Mutating a nanobody against the TetD protein of transposon Tn10

The target was the TetD protein of transposon Tn10, from Eubacteriales, and the sequence used may represent one domain of it.

Target sequence: MDWIERLNEAIRYIEENLTGEIEYEKLGQIACCSAYHFQRMFAYIASMPLSEYIRKRKMSLAAVDLQGNDAKIIDVAAKYGYASPTAFNRAFQSVHGVNPSSVKSEGIAIKSFPPITIKITVKDLLIKVK

Starting nanobody (VHH): DVQLVESGGGLVQPGGSLRLSCAYSGSTFGIYAMDWYRQAPGKERELVAGITLGDDPSADSTNYADSVKGRFTISRDSAKNTVYLQMNSLKPEDTAVYYCNANRMYRGRSYDYWGQGTQVTVSS

Modelled complex:
């Protein structure tokens, strides 16, 4: 119904598709704006770029997967849409500060980045779009 | 801090083409959006084209002012830390100083950076 509900529906779409393809045009459709404006609005409200949010969410789930038995780094990378283990390793290290093999073999504890839910007060409804 | 350097402006005939470049350097972590603005004499600065940077170029999103749609193209080369504005079918009305703008988000803080501007003149 209202704008805040549509934004949170878009976030739910992201969460439901972390192991699949996230279509940026779909996010815009859910939020009733363009993909361009959605990404700018998201960055403002979340204090984080959309791509960084998605990366942090994927890497948090990947860390849990790597702690499971028989998990292969190449399979986990593919699960979250990374074309190569090299790209996955860079993303994982940028988020967690350690490489994926350390989590798998050494059992290093990883701080999870949870999903967000947007709550907005009346004074926060003023969103500047460039 | 972030430094933006525009280049590629100049004098061109109506119908001609120019490509503007904006090279960004310095503390570039967290730059998520780059825009081109322009300001003609006696007018307010207006958005011309914008790009929101995805994890890779295939995830970039673009936006254009109606007056330039179909004629101008914004793009980027992440290896060179450079954003381009390809301007085709130029008109006298496109005469302005063109400014590059970068939006950065780092550790929850928002930063906004501007270049010095580059003059584009389309002779009638």
């Amino acid at each position: 119904m209202d704008w805040i509900e549509r934004l949170n529906e878009a976030i739910r779409y992201i969460e439901e598709n972390l192991t699949g393809e996230i279509e940026y045009e779909k996010l815009g459709q859910i939020a009733c704006c363009s993909a361009y404006h959605f990404q700018r609005m998201f960055a403002y409200i979340a204090s984080m770029p959309l791509s960084e949010y998605i990366r942090k969410r994927k890497m948090s789930l990947a860390a849990v997967d790597l702690q499971g038995n028989d998990a292969k780094i190449i399979d986990v990378a593919a699960k979250y849409g990374y074309a190569s283990p090299t790209a996955f390793n860079r993303a994982f290290q940028s988020v967690h500060g350690v490489n994926p093999s350390s989590v798998k073999s050494e059992g290093i504890a990883i701080k999870s980045f949870p999903p967000i839910t947007i709550k907005i007060t009346v004074k926060d409804l003023l969103i500047k779009v460039k | 801090d972030v430094q933006l350097v525009e280049s590629g402006g100049g004098l061109v005939q109506p119908g001609g083409s120019l490509r503007l470049s904006c090279a960004y350097s310095g503390s570039t972590f967290g730059i998520y959006a780059m825009d081109w603005y322009r300001q003609a004499p006696g007018k307010e600065r207006e958005l011309v084209a914008g790009i929101t940077l995805g994890d890779d170029p295939s995830a970039d999103s673009t936006n254009y002012a109606d007056s330039v749609k179909g004629r101008f193209t914004i793009s980027r080369d992440s290896a060179k830390n450079t954003v381009y504005l390809q301007m085709n079918s130029l008109k006298p009305e496109d005469t302005a100083v063109y400014y590059c703008n970068a939006n950065r988000m780092y550790r929850g803080r928002s930063y906004d950076y501007w270049g010095q501007g580059t003059q584009v003149t389309v002779s009638s």

The site was mostly helical, comprising target Y24, Y36, Q39, R40, A43, L50, S51, I54, R55 and A91, with S47, M48, P49 and Y82 in loops. Numbering was sequential along each chain and followed no antibody scheme. All structures and outcomes were computed predictions, untested by experiment. In each round, a script mutated the nanobody, and the variant was compared with the best design so far, called the reference. The first reference was the starting design, which the model could not place reliably on the target.

Round 1 introduced D55→E + N103→Q + Y106→T, the first in CDR2 and the others in CDR3. None of the old residues had dependable contacts. The mutations were predicted to weaken binding and were dropped. The variant also lacked a reliable pose, so contacts offered no explanation.

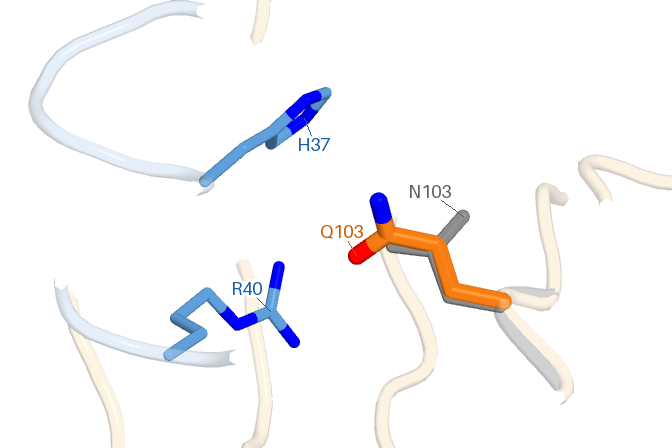
N103→Q with target H37 and R40, the old binder overlaid on the new pose (old side chain gray, new orange, target residues blue). The close-ups each come from a single predicted structure, whose polar contacts are dashed; only those that persist from model to model count as bonds in the text.

Round 2 made G50→T + L53→Y in CDR2, again at positions without known partners. According to the model, the pair likely diminished binding, and the starting design was retained. Both side chains grew and gained a hydroxyl, but the placement remained too uncertain to interpret.

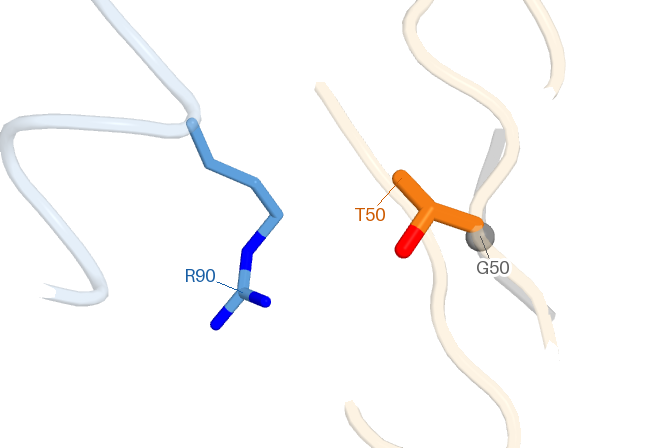
G50→T with target R90, the old binder overlaid on the new pose.

Round 3 combined Y32→W in CDR1 with N103→Q in CDR3, neither old residue having established contacts. The predicted interface was better than that of the reference, and both mutations were carried forward. A credible pose emerged, with binder W32 lying against target R40, A43 and P49 and binder Q103 hydrogen bonding to target Y44. The broad indole plausibly covered more nonpolar surface, while the longer amide could reach further, although their contributions could not be separated.

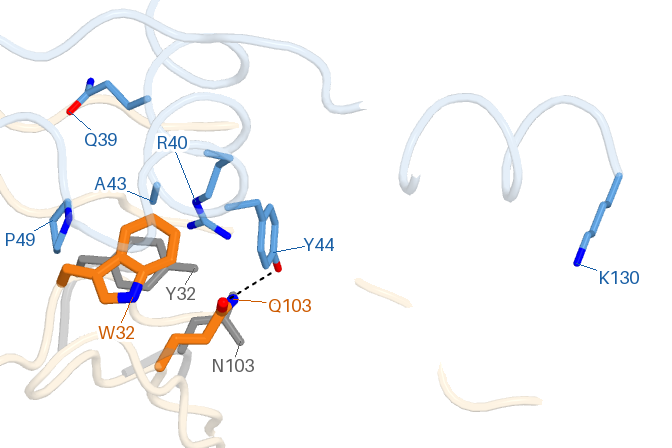
Y32→W + N103→Q with target Q39, R40, A43, Y44, P49 and K130.

Round 4 tested D35→N + L53→W. Binder D35, in CDR1, had formed a salt bridge with target R40, while binder L53 only grazed target S51. Under these mutations, the interface was expected to become much weaker, and they were discarded. The variant had no dependable pose. Asparagine kept the size of aspartate without its charge, so losing the ion pair was one possible cause and the bulk of tryptophan another.

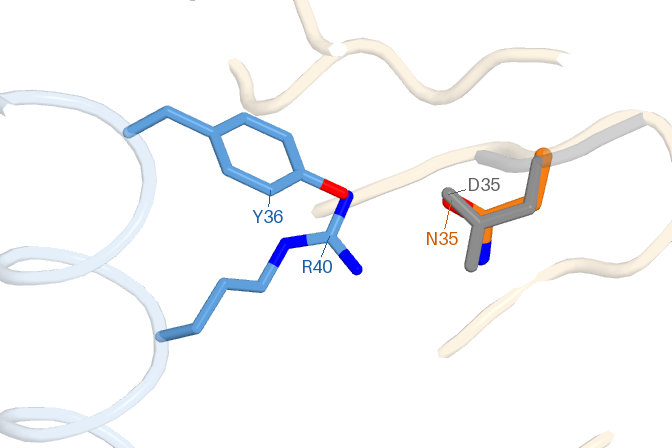
D35→N with target Y36 and R40, the variant overlaid on the earlier pose.

Round 5 applied D35→M + D55→G to the two binder aspartates that paired with target R40 and R55, respectively. Predicted binding worsened sharply, leaving the reference unchanged. The model could no longer settle on a placement, probably because neither methionine nor glycine could offer a negative charge to these arginines.

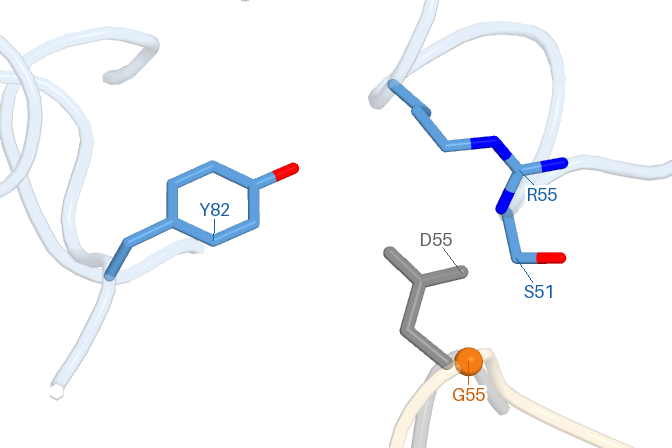
D55→G with target S51, R55 and Y82, the variant overlaid on the earlier pose.

Round 6 made T52→Y + G108→Q. Binder T52, in CDR2, had rested against target Q39 and hydrogen bonded to target R40, while G108, in CDR3, brushed target S47. The change hurt modelled binding badly and was rejected. No trustworthy pose remained. A tyrosine ring may have been too large for the space threonine filled, though the lost flexibility of glycine could also have mattered.

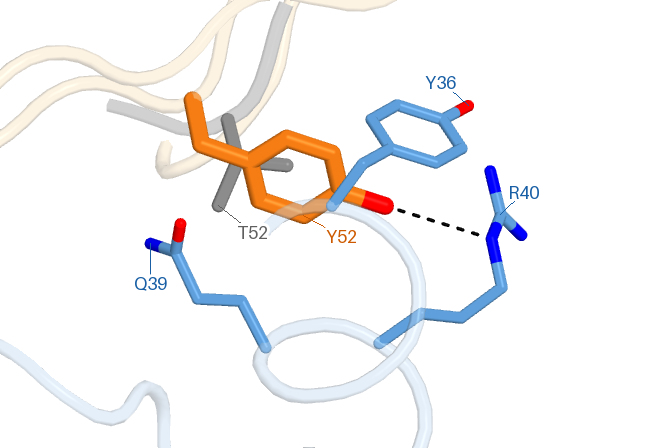
T52→Y with target Y36, Q39 and R40.

Round 7 introduced D55→K + M105→G. Binder D55 had supplied the salt bridge to target R55, and M105, in CDR3, had covered target A43, S47, M48 and P49. The pair was predicted to weaken binding greatly and was not kept. The placement became uncertain. Lysine would have put a positive charge near an arginine, and glycine would have exposed a largely nonpolar patch, so either could have been responsible.

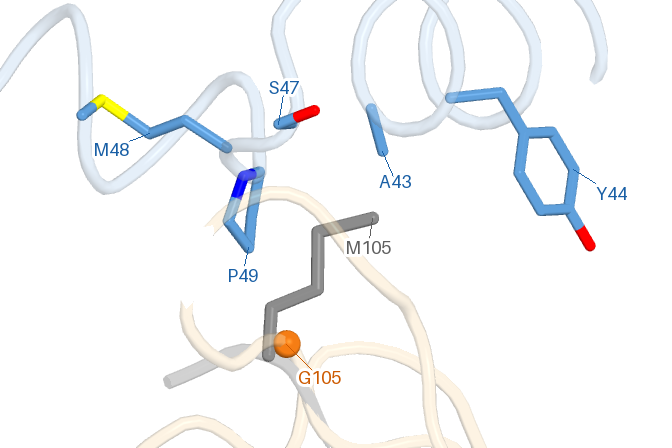
M105→G with target A43, Y44, S47, M48 and P49, the variant overlaid on the earlier pose.

Round 8 tested G50→D + L53→F. Binder G50 had made only glancing contact with target Y36 and R40, as had binder L53 with target S51. By the model's account, binding was likely much diminished, and the reference stood. No reliable pose was found, even though an acid had been added near target R40. The glycine may have left room that the interface needed, but the phenylalanine was not ruled out.

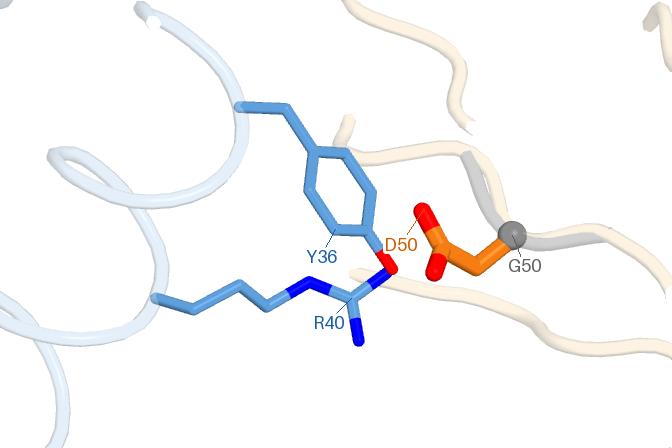
G50→D with target Y36 and R40, the variant overlaid on the earlier pose.

Round 9 combined W32→Y + D55→L. Binder W32 had lain across target R40, A43 and P49, and binder D55 had paired with target R55. The computed interface was far worse than that of the reference, so both old residues stayed. The variant could not be placed with confidence. A smaller ring and an uncharged leucine presumably gave up packing and charge pairing together.

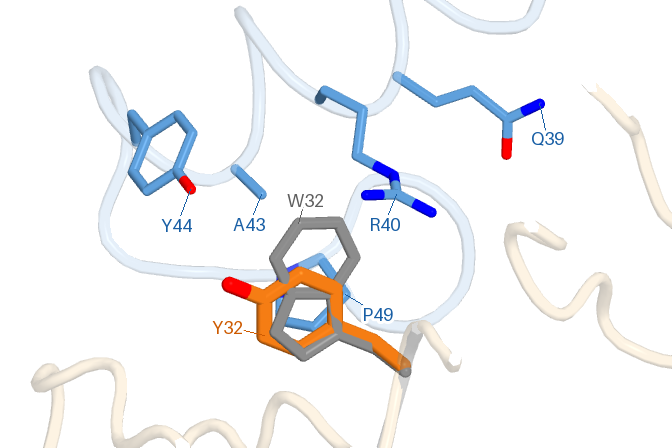
W32→Y with target Q39, R40, A43, Y44 and P49, the variant overlaid on the earlier pose.

Round 10 made G50→Y + L53→F, at binder positions that lightly contacted target Y36 and R40, and target S51, respectively. The interface was expected to become much weaker, and the variant was set aside. It had no well-defined pose. Threonine, aspartate and tyrosine had all fared poorly at binder position 50, consistent with limited space, but each had been accompanied by an aromatic residue at position 53.

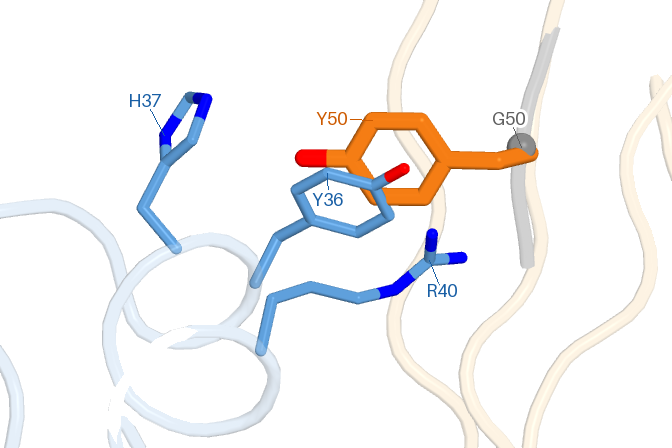
G50→Y with target Y36, H37 and R40, the variant overlaid on the earlier pose.

Round 11 applied T52→Y + A59→Y in CDR2. Binder T52 had engaged target Q39 and R40, while binder A59 just reached target Y24. Predicted binding fell steeply, and neither mutation was retained. The pose again became unreliable. A similar result with a different partner mutation in round 6 strengthened the suspicion that tyrosine was too bulky at binder position 52.

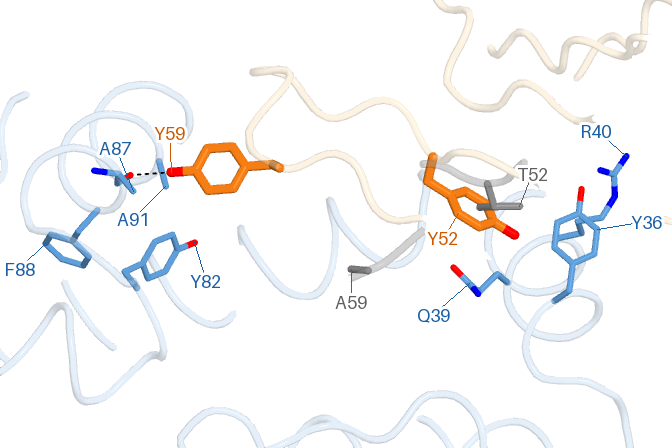
T52→Y + A59→Y with target Y36, Q39, R40, Y82, A87, F88 and A91.

Round 12 introduced I51→R + T52→V + G54→Y in CDR2. The backbone of binder I51 had hydrogen bonded to target R40, binder T52 had contacted target Q39 and R40, and binder G54 had skimmed target S51. The change helped modelled binding greatly, and all three mutations entered the reference. The pose shifted. Binder Y54 packed against target Y24, L50 and S51 and hydrogen bonded to target Q39, binder V52 stayed against target Q39, and binder R51 had no persistent partner.

Elsewhere, binder L47 replaced binder S61 against target Y36, the backbone of binder L53 bonded to target S51, and binder D55 added packing against target R55. Tyrosine, offering a ring and a hydroxyl where there had been no side chain, was a plausible contributor, but its effect was not isolated.

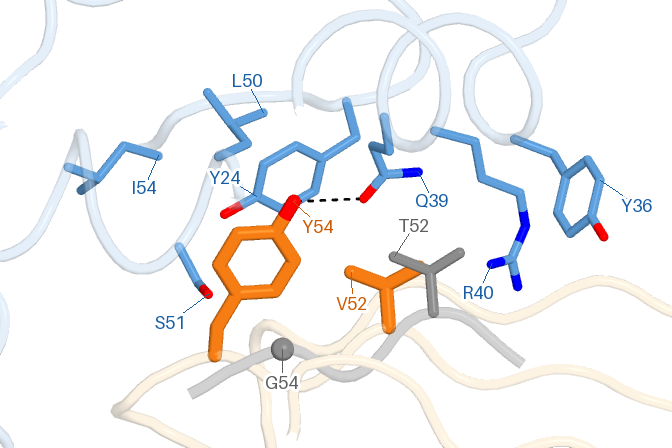
G54→Y + T52→V with target Y24, Y36, Q39, R40, L50, S51 and I54.

Round 13 tested V52→T + Y54→N + D55→E. Binder V52 had touched target Q39, binder Y54 had engaged target Y24, Q39, L50 and S51, and binder D55 had packed against and bonded to target R55 and Y82. The mutations were predicted to weaken binding substantially and were dropped. Binder T52 contacted target Y36 and Q39, but N54 made only marginal contacts and E55 kept just the salt bridge. Binder D35 and S61 gained contacts around target Y36, while binder L47 and L53 lost theirs. Preserving charge was evidently insufficient, perhaps because the ring's packing and the shorter acid's fit were lost.

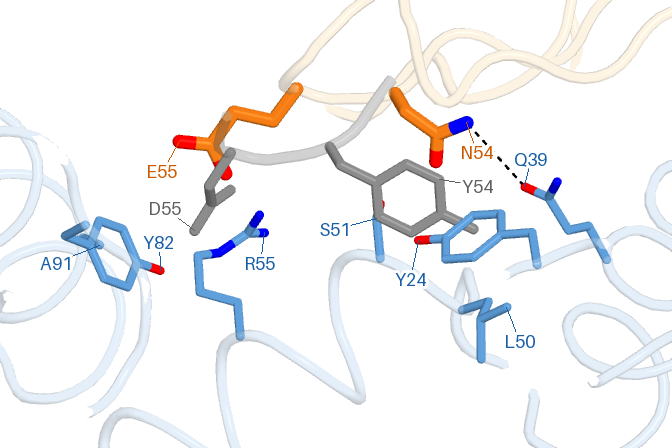
Y54→N + D55→E with target Y24, Q39, L50, S51, R55, Y82 and A91.

Round 14 made A33→V + L53→Y + D56→N. Binder A33, in CDR1, had grazed target R40, the backbone of binder L53 had bonded to target S51, and binder D56, in CDR2, had brushed target G81. The model indicated that binding was likely much reduced, so the reference remained. Binder V33 packed against target R40, but Y53 and N56 had no lasting contacts. Binder W32, D35 and V52 gained contacts, whereas binder L47 left target Y36 and binder D55 lost its bond to target Y82 and its packing on target R55. These losses suggested that CDR2 had been unseated.

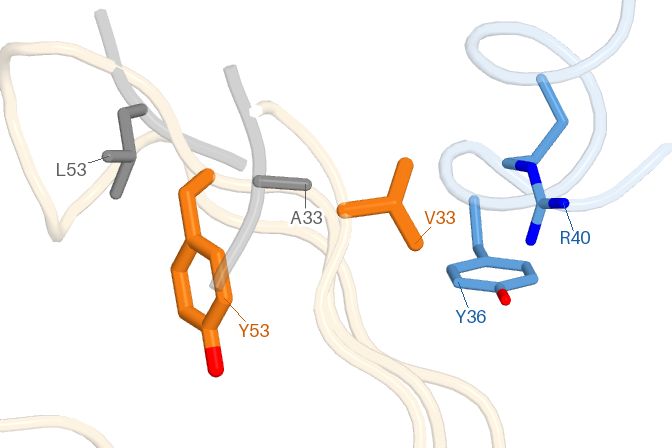
L53→Y + A33→V with target Y36 and R40.

Round 15 combined F29→S in CDR1 with A59→T in CDR2. Binder F29 had no consistent target contact, and binder A59 only just met target Y24. The predicted interface was better than that of the reference, and both mutations were adopted. Binder S29 likewise had no regular partner, while T59 formed a backbone hydrogen bond with target Y24. Threonine may have favored a suitable loop shape, though an indirect effect of the serine remained possible.

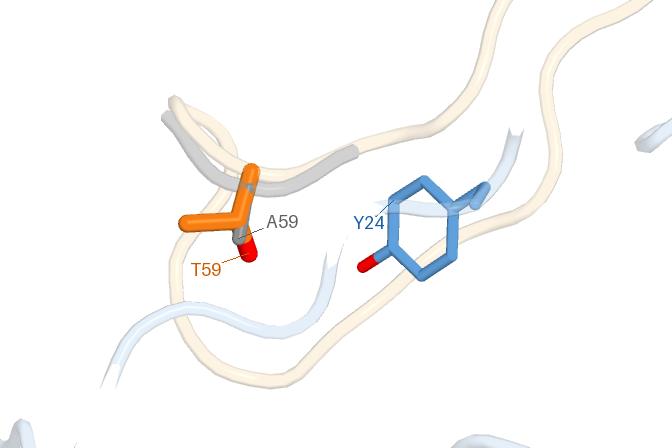
A59→T with target Y24.

Round 16 applied W32→Y + V52→T. Binder W32 had covered target R40, A43 and P49, and binder V52 now lay against target Y36 and Q39. Under these reversions, the interface was expected to become far weaker, and they were rejected. The model lost confidence in the pose. Threonine at position 52 had been compatible with a defined pose before, whereas tyrosine at position 32 never had, which pointed tentatively to the loss of the indole.

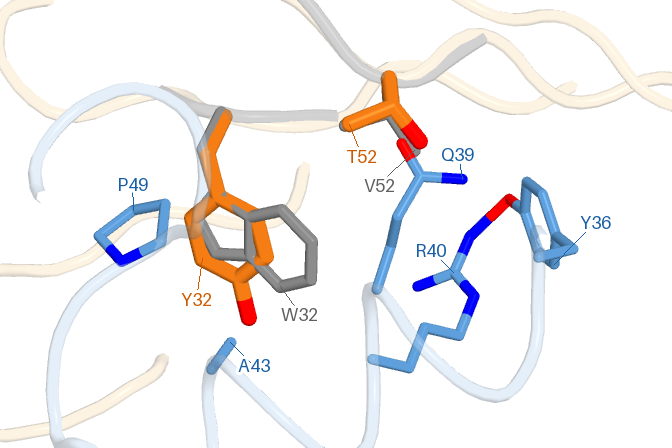
W32→Y + V52→T with target Y36, Q39, R40, A43 and P49, the variant overlaid on the earlier pose.

Round 17 introduced R51→H + L53→R + Y54→L. Binder R51 had no stable partner, the backbone of binder L53 bonded to target S51, and binder Y54 engaged target Y24, Q39, L50 and S51. Predicted binding worsened markedly, and the variant was discarded. Its placement was unreliable. Leucine could not have reproduced tyrosine's hydrogen bond to target Q39, and the new arginine may also have disturbed the loop.

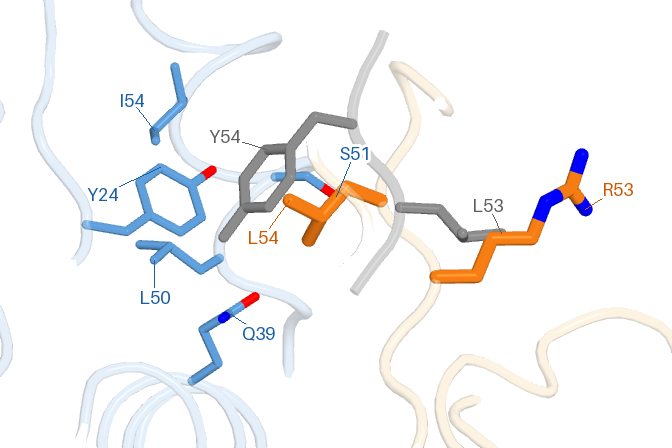
Y54→L + L53→R with target Y24, Q39, L50, S51 and I54.

Round 18 tested R51→V + Y54→N + M105→Y. Binder R51 lacked steady contacts, binder Y54 held the same target partners, and binder M105 spanned target A43, S47, M48 and P49. The change hurt modelled binding and was not carried forward. Binder V51 grazed target Y36, N54 packed only on target Y24, and Y105 kept target M48 and P49 but traded target A43 and S47 for E52. Binder T59 and S61 gained packing, while binder L53 lost its bond to target S51 and binder D55 left target Y82. Asparagine probably covered too little surface, and the rigid ring may have fitted less closely than methionine.

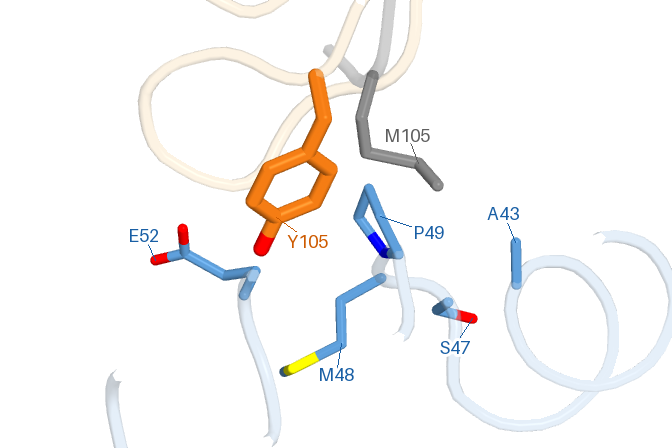
M105→Y with target A43, S47, M48, P49 and E52.

The best design overall came from round 15 and carried F29→S + Y32→W + I51→R + T52→V + G54→Y + A59→T + N103→Q. It had a confidently modelled interface and was predicted to bind far better than the starting design.

Final sequence: DVQLVESGGGLVQPGGSLRLSCAYSGSTSGIWAMDWYRQAPGKERELVAGRVLYDDPSTDSTNYADSVKGRFTISRDSAKNTVYLQMNSLKPEDTAVYYCNAQRMYRGRSYDYWGQGTQVTVSS

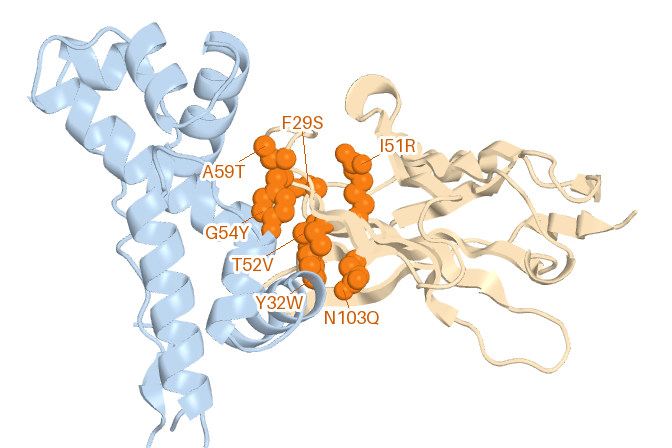
The whole final complex, with the target pale blue, the binder pale orange and side chains that differ from the start as orange spheres.

Because mutations were always combined, individual preferences remained inferences. The predictions favored broad coverage around target A43 and P49, with tryptophan at binder position 32 and flexible methionine at 105. They also favored an aspartate for each of two target arginines: binder D35 paired with target R40 and bonded to target Y36, while binder D55 paired with target R55 and bonded to target Y82. The amide of binder Q103 also bonded to target R40 in the final pose.

In CDR2, the predictions favored a compact valine at 52 against target Y36 and Q39, and a tyrosine at 54 to pack on target Y24, L50 and S51 and bond to target Q39. Binder L53 and T59 added backbone hydrogen bonds to target S51 and Y24, respectively. The framework contributed too, with binder L47 and N63 against target Y36 and binder S61 at target Y24 and Q39. The predictions argued against replacing binder D35 or D55, shrinking W32 or Y54, exchanging M105 for glycine or tyrosine, adding a side chain at 50, or placing aromatic rings at 52 or 53.